Target, an Acinetobacter sulfurtransferase of the TusA family: MENMDLGRINLQGLRCPIPILRIKRMLKNNSDLKNLEVITDHLDVVKDIYLFCQKNEYGCVDQRINDTEFLIVIKI

Starting antibody Fv: VH: EVQLVQSGAEVKKPGSSVKVSCKASGGTLRGYGVSWVRQAPGQGLEWMGVILPEFGVTNYAQKFQGRVTITADESTSTAYMELSSLRSEDTAVYYCARMDEVTSTLGSWGQGTLVTVSS VL: NFMLTQPHSVSESPGKTVTISCTRSSGSITDSYVQWYQQRPGSAPTTVIYENTKRASGVPDRFSGSIDSSSNSASLTISGLKTEDEADYYCQSNDISLLIIVFGGGTKLTVL

Predicted complex (target, then binder):
Amino acid sequence: MENMDLGRINLQGLRCPIPILRIKRMLKNNSDLKNLEVITDHLDVVKDIYLFCQKNEYGCVDQRINDTEFLIVIKI
Amino acid sequence: EVQLVQSGAEVKKPGSSVKVSCKASGGTLRGYGVSWVRQAPGQGLEWMGVILPEFGVTNYAQKFQGRVTITADESTSTAYMELSSLRSEDTAVYYCARMDEVTSTLGSWGQGTLVTVSS
Amino acid sequence: NFMLTQPHSVSESPGKTVTISCTRSSGSITDSYVQWYQQRPGSAPTTVIYENTKRASGVPDRFSGSIDSSSNSASLTISGLKTEDEADYYCQSNDISLLIIVFGGGTKLTVL
């Protein structure tokens, strides 16, 4: 399912507050995005992204893509 | 428009500590950072550190690591900077500034607090 | 981390144009946002330019900011110079991944 307004960002190795600040910067620089795919390797970052999405009323789904990585899709 | 009002000038002896307050009025610190910046007489601006209350995080410039503590009380919209083990080269005007978390824009500045350290 | 280098002083006549440079020592100037502040003697700094090119509220359009990735620098340009523009000017940037702010050394602008 390809979305023409899709962005992607890799946040592996990053921890609070850096992942959220990087997501905020991505959205600020790309105000027309409808979906943002995020890669992270830490469950605490997944939790932080869900809280960010809840606060901003964004959709948020995730899946484990291998032993160490999570993909989160933020729906704006 | 948010206004940042700092505590008054201080004269200190070497080896002591100083704590400067920075109160926001006409606006909020919620959703922002607060940076502290000092300026020695005739010198440029020197960043000391930041607090991001939303995340519960502080970060300090390497030069001040171990001597500076930055805190915030969101219930009173007040930030504080404490500098310990004062030396004569710490004589400066100390500014607080409300900071955009992403861009680091210092959009509102306090009036400055002169701290004089003399023996 | 990186440094921002500005000329120590610049001068120019009223009505003319001056450009103040701000060169980043390592990493790319495009990796973050650049702000410019004006400081008059005895006063706190005030924002002139934020996010590389945006003028702060109340700042005349004769003030402009720009980025030149090839020289790894930012510039503040003031056209139609007025005597009230005489001040110190600082560039500032950040590294979001390290949670740091960096100021340039400042430039004293004299309007002769």
């Amino acid at each position: 399912m390809e979305n023409m307004d899709l962005g992607r960002i890799n946040l592996q190795g990053l921890r609070c507050p850096i992942p959220i600040l990087r997501i905020k910067r991505m959205l600020k620089n790309n105000s027309d995005l409808k979906n943002l795919e995020v890669i992270t390797d830490h469950l605490d970052v997944v939790k932080d992204i869900y809280l960010f999405c809840q606060k901003n009323e964004y959709g948020c789904v995730d899946q484990r893509i291998n032993d160490t990585e999570f993909l989160i899709v933020i729906k704006i | 428009e948010v206004q940042l009002v700092q505590s008054g000038a201080e004269v200190k002896k070497p080896g002591s500590s100083v704590k400067v307050s920075c109160k926001a009025s006409g606006g909020t610190l919620r959703g922002y950072g607060v940076s502290w910046v000092r300026q020695a007489p005739g010198q440029g601006l020197e960043w000391m550190g930041v607090i991001l209350p939303e995340f519960g995080v502080t970060n300090y410039a390497q030069k001040f690591q171990g001597r500076v503590t930055i805190t915030a009380d969101e219930s009173t919209s007040t930030a504080y900077m404490e500098l310990s083990s004062l030396r004569s080269e710490d004589t400066a005007v100390y500014y607080c500034a409300r900071m955009d978390e992403v861009t680091s824009t210092l959009g509102s500045w306090g009036q400055g607090t002169l701290v004089t350290v003399s023996s | 981390n990186f440094m921002l280098t500005q000329p120590h002083s610049v001068s120019e006549s009223p009505g003319k144009t001056v450009t103040i440079s701000c060169t980043r020592s390592s990493g790319s100037i495009t990796d973050s946002y650049v702000q410019w502040y004006q400081q008059r003697p005895g006063s706190a700094p005030t924002t002139v330019i934020y996010e590389n090119t945006k003028r702060a509220s109340g700042v005349p359009d004769r003030f402009s900011g720009s980025i030149d990735s090839s020289s790894n620098s930012a510039s503040l340009t003031i056209s139609g110079l007025k005597t009230e523009d005489e001040a110190d000017y600082y560039c500032q940037s950040n590294d979001i991944s390290l949670l740091i702010i960096v100021f340039g050394g400042g430039t004293k602008l004299t309007v002769l």

The site was largely helical, with a hydrophobic patch (Cys16, Pro17, Ile18, Ile20, Leu21) beside a polar, strongly basic surface (Lys24, Arg25, Lys28, Asn29, Lys55). Below, antibody residues are marked heavy or light, and unmarked residues belong to the target. Numbering is sequential along each chain. All structures and binding outcomes were computed, and none was measured. Each round modified the best design so far, called the reference, and was compared with it.

## Round 1: heavy V102E

Heavy V102E gave a severely impaired binder in the prediction. Heavy Val102 in CDR-H3 had packed against Lys24 and Arg25, whereas the variant could not be placed confidently. Despite its basic neighbours, this position seemed to suit nonpolar contact with their aliphatic stems.

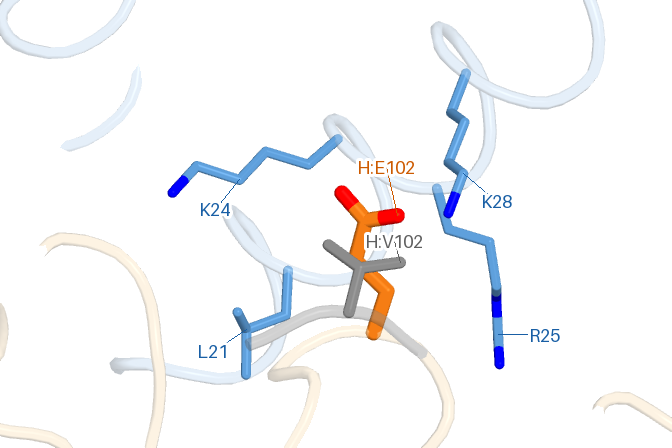
Heavy V102E, with the old side chain gray, the new one orange, and target Leu21, Lys24, Arg25 and Lys28 blue. These views use one predicted model apiece and draw its polar contacts as dashes; some don't hold up in repeat predictions, and the text doesn't count them.

## Round 2: heavy F55L, light E51D

Heavy F55L with light E51D brought a large loss in predicted affinity. Heavy Phe55 in CDR-H2 had covered Cys16, Pro17, Ile20 and Leu21, and light Glu51 in CDR-L2 had formed a salt bridge with Lys28. Both replacements shortened a contacting side chain, and no reliable pose emerged.

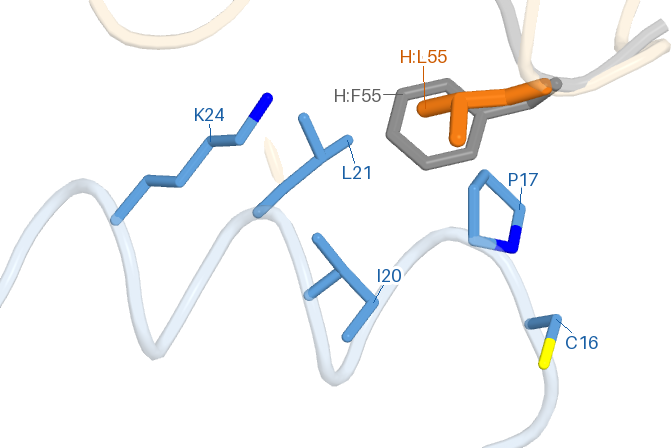
Heavy F55L beside target Cys16, Pro17, Ile20, Leu21 and Lys24.

## Round 3: heavy V102E, light L99M

For heavy V102E with light L99M, computed affinity was sharply down. Light Leu99 in CDR-L3 had rested on Pro17 and Ile18, but the new pose was uncertain. A flexible methionine there did not rescue the heavy-chain glutamate, already harmful alone.

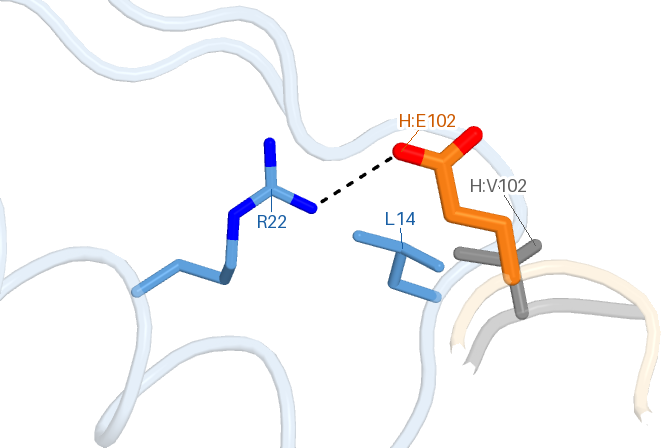
Heavy V102E with target Leu14 and Arg22, the old binder overlaid on the new pose.

## Round 4: heavy E101W, light L99F

Under heavy E101W and light L99F, modelled affinity fell steeply. Heavy Glu101 in CDR-H3 had paired with Lys24. The replacements removed that charge and added bulk beside Pro17 and Ile18, leaving no dependable pose. Either could have been responsible.

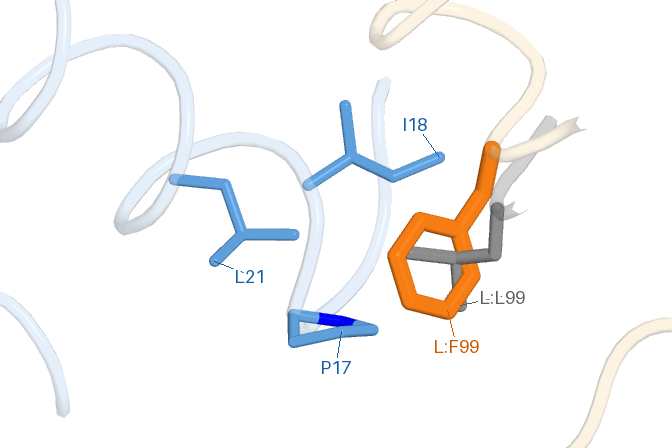
Light L99F beside target Pro17, Ile18 and Leu21.

## Round 5: light Y33A

The light Y33A variant showed much poorer predicted binding. Light Tyr33 in CDR-L1 had lain against Arg25 and Lys28 and hydrogen-bonded to Asn29. Alanine offered neither ring nor hydroxyl, which probably explained the lack of a well-defined complex.

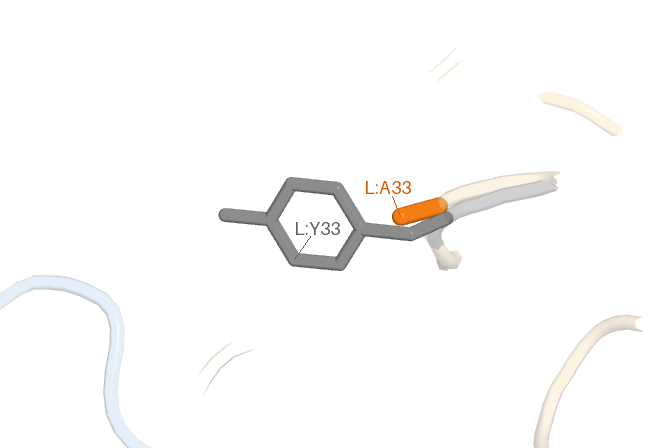
Light Y33A, with the old binder overlaid on the new pose.

## Round 6: heavy V102D

Heavy V102D was predicted to impair the binder severely. Valine's packing on Lys24 and Arg25 gave way to an uncertain pose. With both acids faring badly, the likely problem was placing a carboxylate at a packed position, whatever the side chain's length.

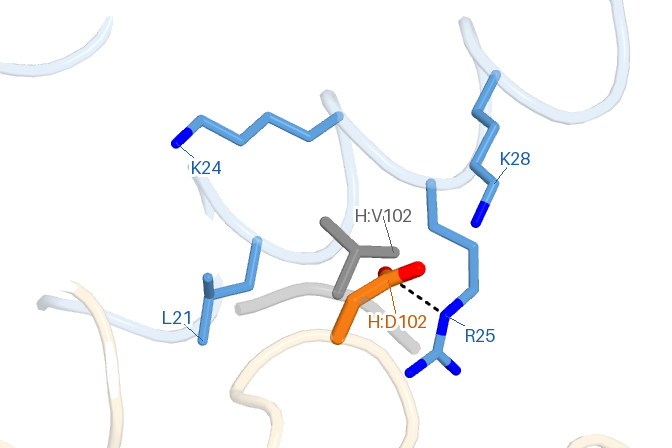
Heavy V102D beside target Leu21, Lys24, Arg25 and Lys28.

## Round 7: light E51H

Light E51H produced a large loss in computed affinity. The glutamate had both packed and paired with Lys28, while the histidine's contacts could not be assigned reliably. Its rigid ring may have fitted poorly beside the lysine.

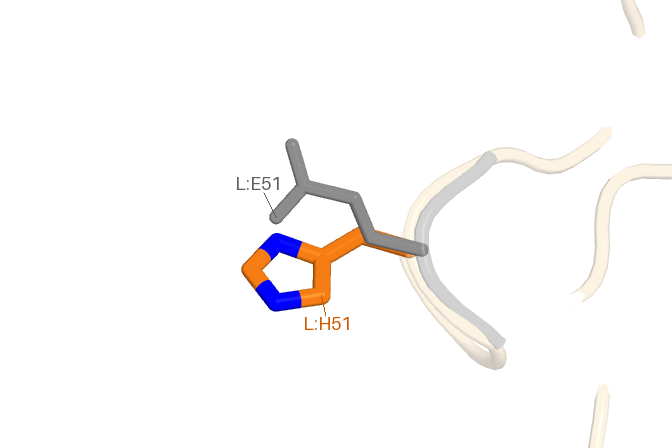
Light E51H, with the old binder superimposed on the new pose.

## Round 8: heavy F55L, light I96V

With heavy F55L and light I96V, predicted affinity was far lower. Heavy Phe55 and light Ile96 (CDR-L3) had both contacted Leu21, and the variant found no convincing pose. The smaller side chains plausibly covered too little of the hydrophobic patch, although neither was tested alone.

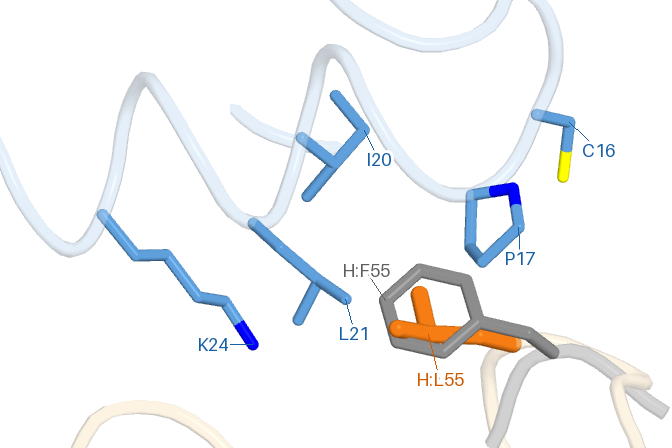
Heavy F55L with target Cys16, Pro17, Ile20, Leu21 and Lys24.

## Round 9: light L99I

Under light L99I, modelled affinity moved upward. Isoleucine packed against Pro17 and Ile18 as leucine had, so the contacts did not explain the gain, though its different branching may have fitted better. This variant became the reference.

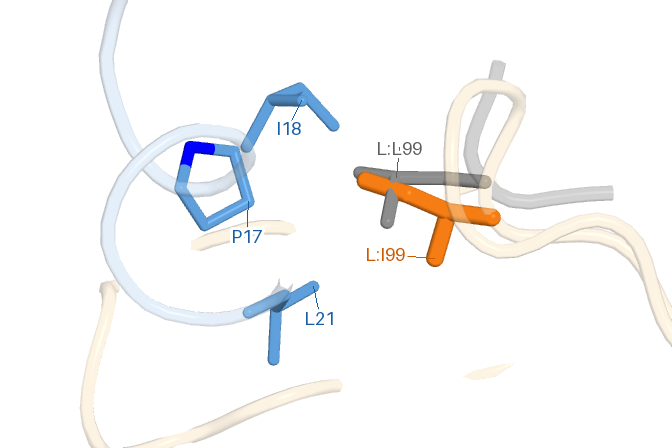
Light L99I beside target Pro17, Ile18 and Leu21.

## Round 10: light D31Y, light E51Q

The variant carrying light D31Y and light E51Q showed far poorer predicted binding. In the reference, light Asp31 (CDR-L1) only grazed Arg25, and light Glu51 paired with Lys28. Two acids facing a basic surface were removed and a bulky ring added, but without a trustworthy pose the cause remained unclear.

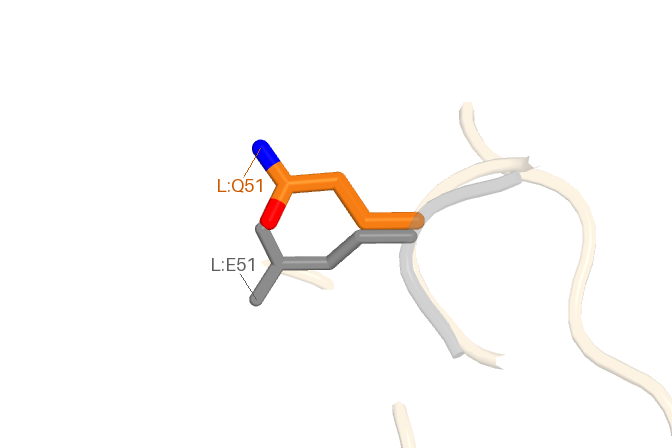
Light E51Q, with the old binder overlaid on the new pose.

## Round 11: heavy G31D, heavy F55Y

Heavy G31D with heavy F55Y gave an improved binder in the prediction. Heavy Gly31 in CDR-H1 had made no steady contact, whereas aspartate formed a salt bridge with Lys55. Heavy Tyr55 kept the ring's hydrophobic contacts and added a hydrogen bond to Lys24. Either addition could have helped, and both replacements were carried forward.

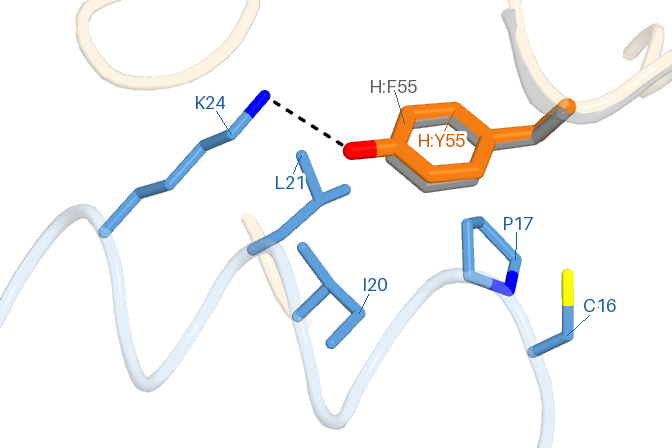
Heavy F55Y beside target Cys16, Pro17, Ile20, Leu21 and Lys24.

## Round 12: heavy D31N, light Y33W

Heavy D31N with light Y33W brought a loss in predicted affinity. The salt bridge from heavy Asp31 to Lys55 became a neutral hydrogen bond. Light Trp33 lay against Arg25, Lys28 and Asn29 but lacked tyrosine's hydrogen bond, and heavy Tyr55 lost contact with Leu21. Any of these changes could have contributed.

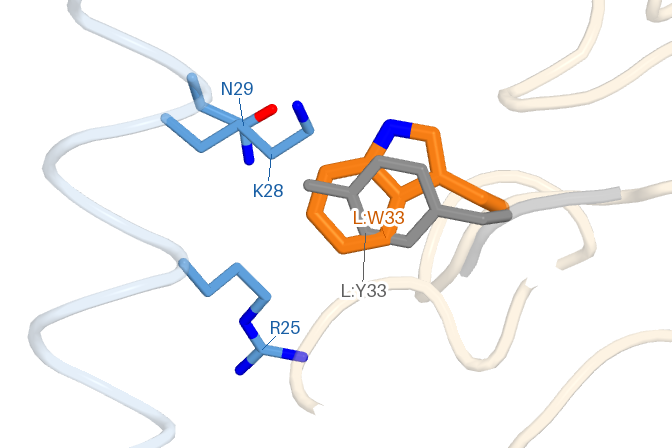
Light Y33W beside target Arg25, Lys28 and Asn29.

## Round 13: heavy S104F, light N94D

For heavy S104F with light N94D, computed affinity was up. Neither original residue had touched the target consistently. Light Asp94 (CDR-L3) now formed a salt bridge with Arg25, which heavy Phe104 (CDR-H3) merely brushed. Heavy Val102 gained a backbone hydrogen bond to Arg25 and packing on Lys28, and light Ile99 reached Leu21, while heavy Thr103 and light Glu51 stopped packing on Lys28. The new charge pair was a plausible but unisolated contributor, and both replacements entered the reference.

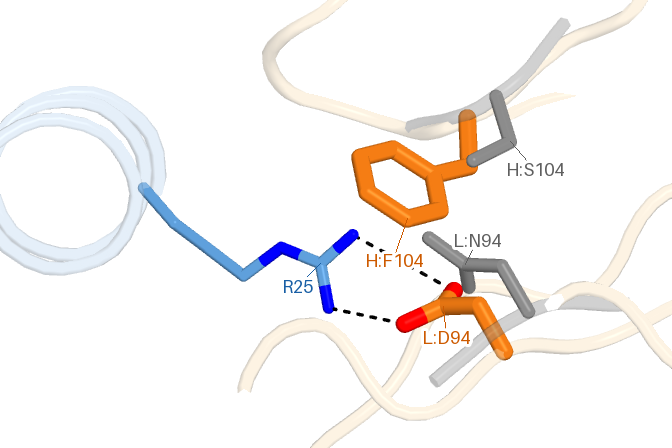
Light N94D and heavy S104F around target Arg25.

## Round 14: light D31W

Under light D31W, modelled affinity hardly moved. Tryptophan, like aspartate, only skimmed Arg25, suggesting a peripheral position with room for a large side chain. The reference kept the aspartate.

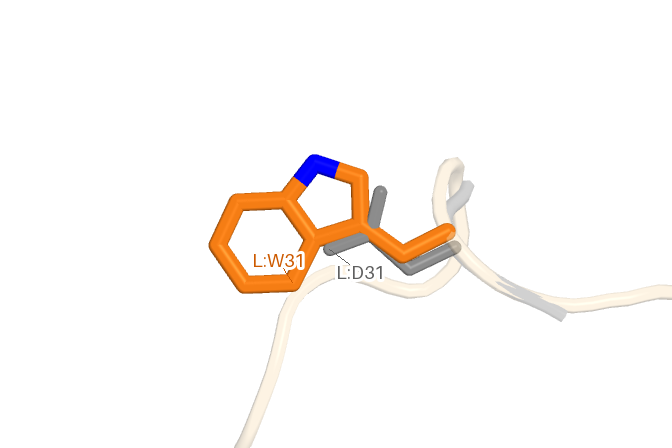
Close-up of light D31W.

## Round 15: heavy E101F

The heavy E101F variant showed poorer predicted binding. Phenylalanine traded the Lys24 salt bridge for packing on Leu21. Heavy Glu54 also lost a salt bridge to Lys24, and heavy Tyr55 its contact with Leu21. The new hydrophobic contact apparently did not repay these losses.

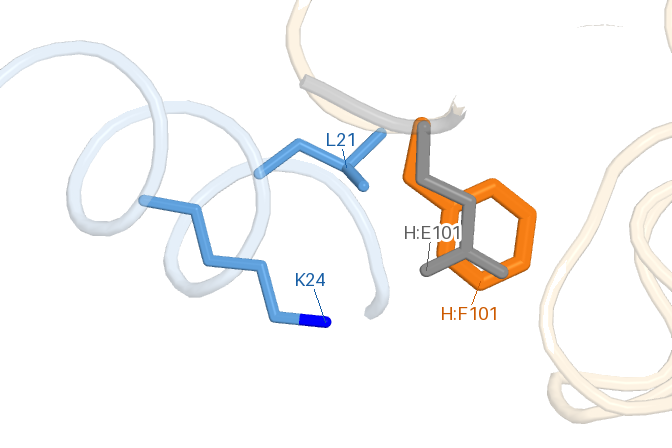
Heavy E101F beside target Leu21 and Lys24.

## Round 16: light E51Q

Light E51Q gave a roughly equivalent binder in the prediction and was not retained. Glutamine packed against Lys28 in place of the salt bridge, and light Tyr33 gained packing on Asn29. The charge therefore seemed dispensable here. This cast suspicion on light D31Y or the combination in round 10, although the reference had since changed.

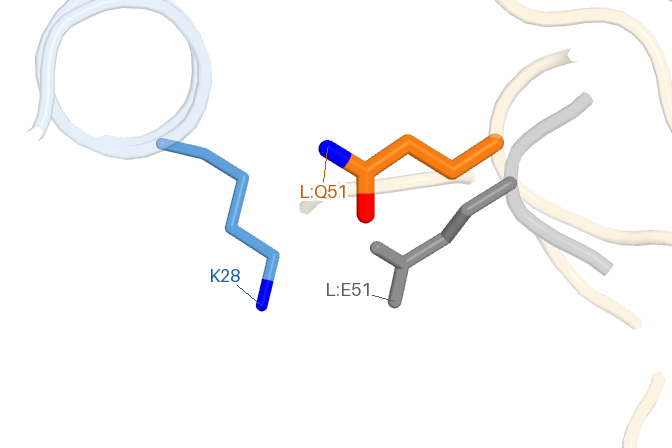
Light E51Q beside target Lys28.

## The resulting design

The best design came from round 13: VH: EVQLVQSGAEVKKPGSSVKVSCKASGGTLRDYGVSWVRQAPGQGLEWMGVILPEYGVTNYAQKFQGRVTITADESTSTAYMELSSLRSEDTAVYYCARMDEVTFTLGSWGQGTLVTVSS VL: NFMLTQPHSVSESPGKTVTISCTRSSGSITDSYVQWYQQRPGSAPTTVIYENTKRASGVPDRFSGSIDSSSNSASLTISGLKTEDEADYYCQSDDISLIIIVFGGGTKLTVL

It carried heavy G31D, F55Y and S104F with light N94D and L99I. Its predicted binding was far better than that of the starting design, and its interface was modelled with confidence.

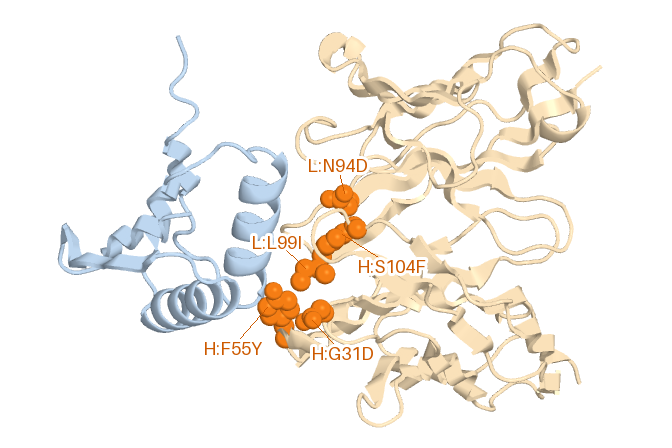
The final complex, with the target pale blue, the binder pale orange and the changed side chains as orange spheres.

The predictions favored hydrophobic cover for Pro17, Ile18, Ile20 and Leu21, supplied by aromatic heavy Tyr55 and by branched heavy Val57, light Ile96 and light Ile99. Around this patch they favored acids facing the basic residues: heavy Asp31 and heavy Glu54 at Lys55, heavy Glu54 and heavy Glu101 at Lys24, and light Asp94 at Arg25. The basic surface also called for packing, from compact, nonpolar heavy Val102 and from light Tyr33, which hydrogen-bonded to Asn29 as well. Light position 51 accepted glutamate or glutamine in the final background.

The clearest choices to avoid were acids at heavy 102, an aromatic ring at heavy 101, alanine at light 33 and histidine at light 51. Leucine at heavy 55 was also disfavored, though it was tested only alongside other replacements.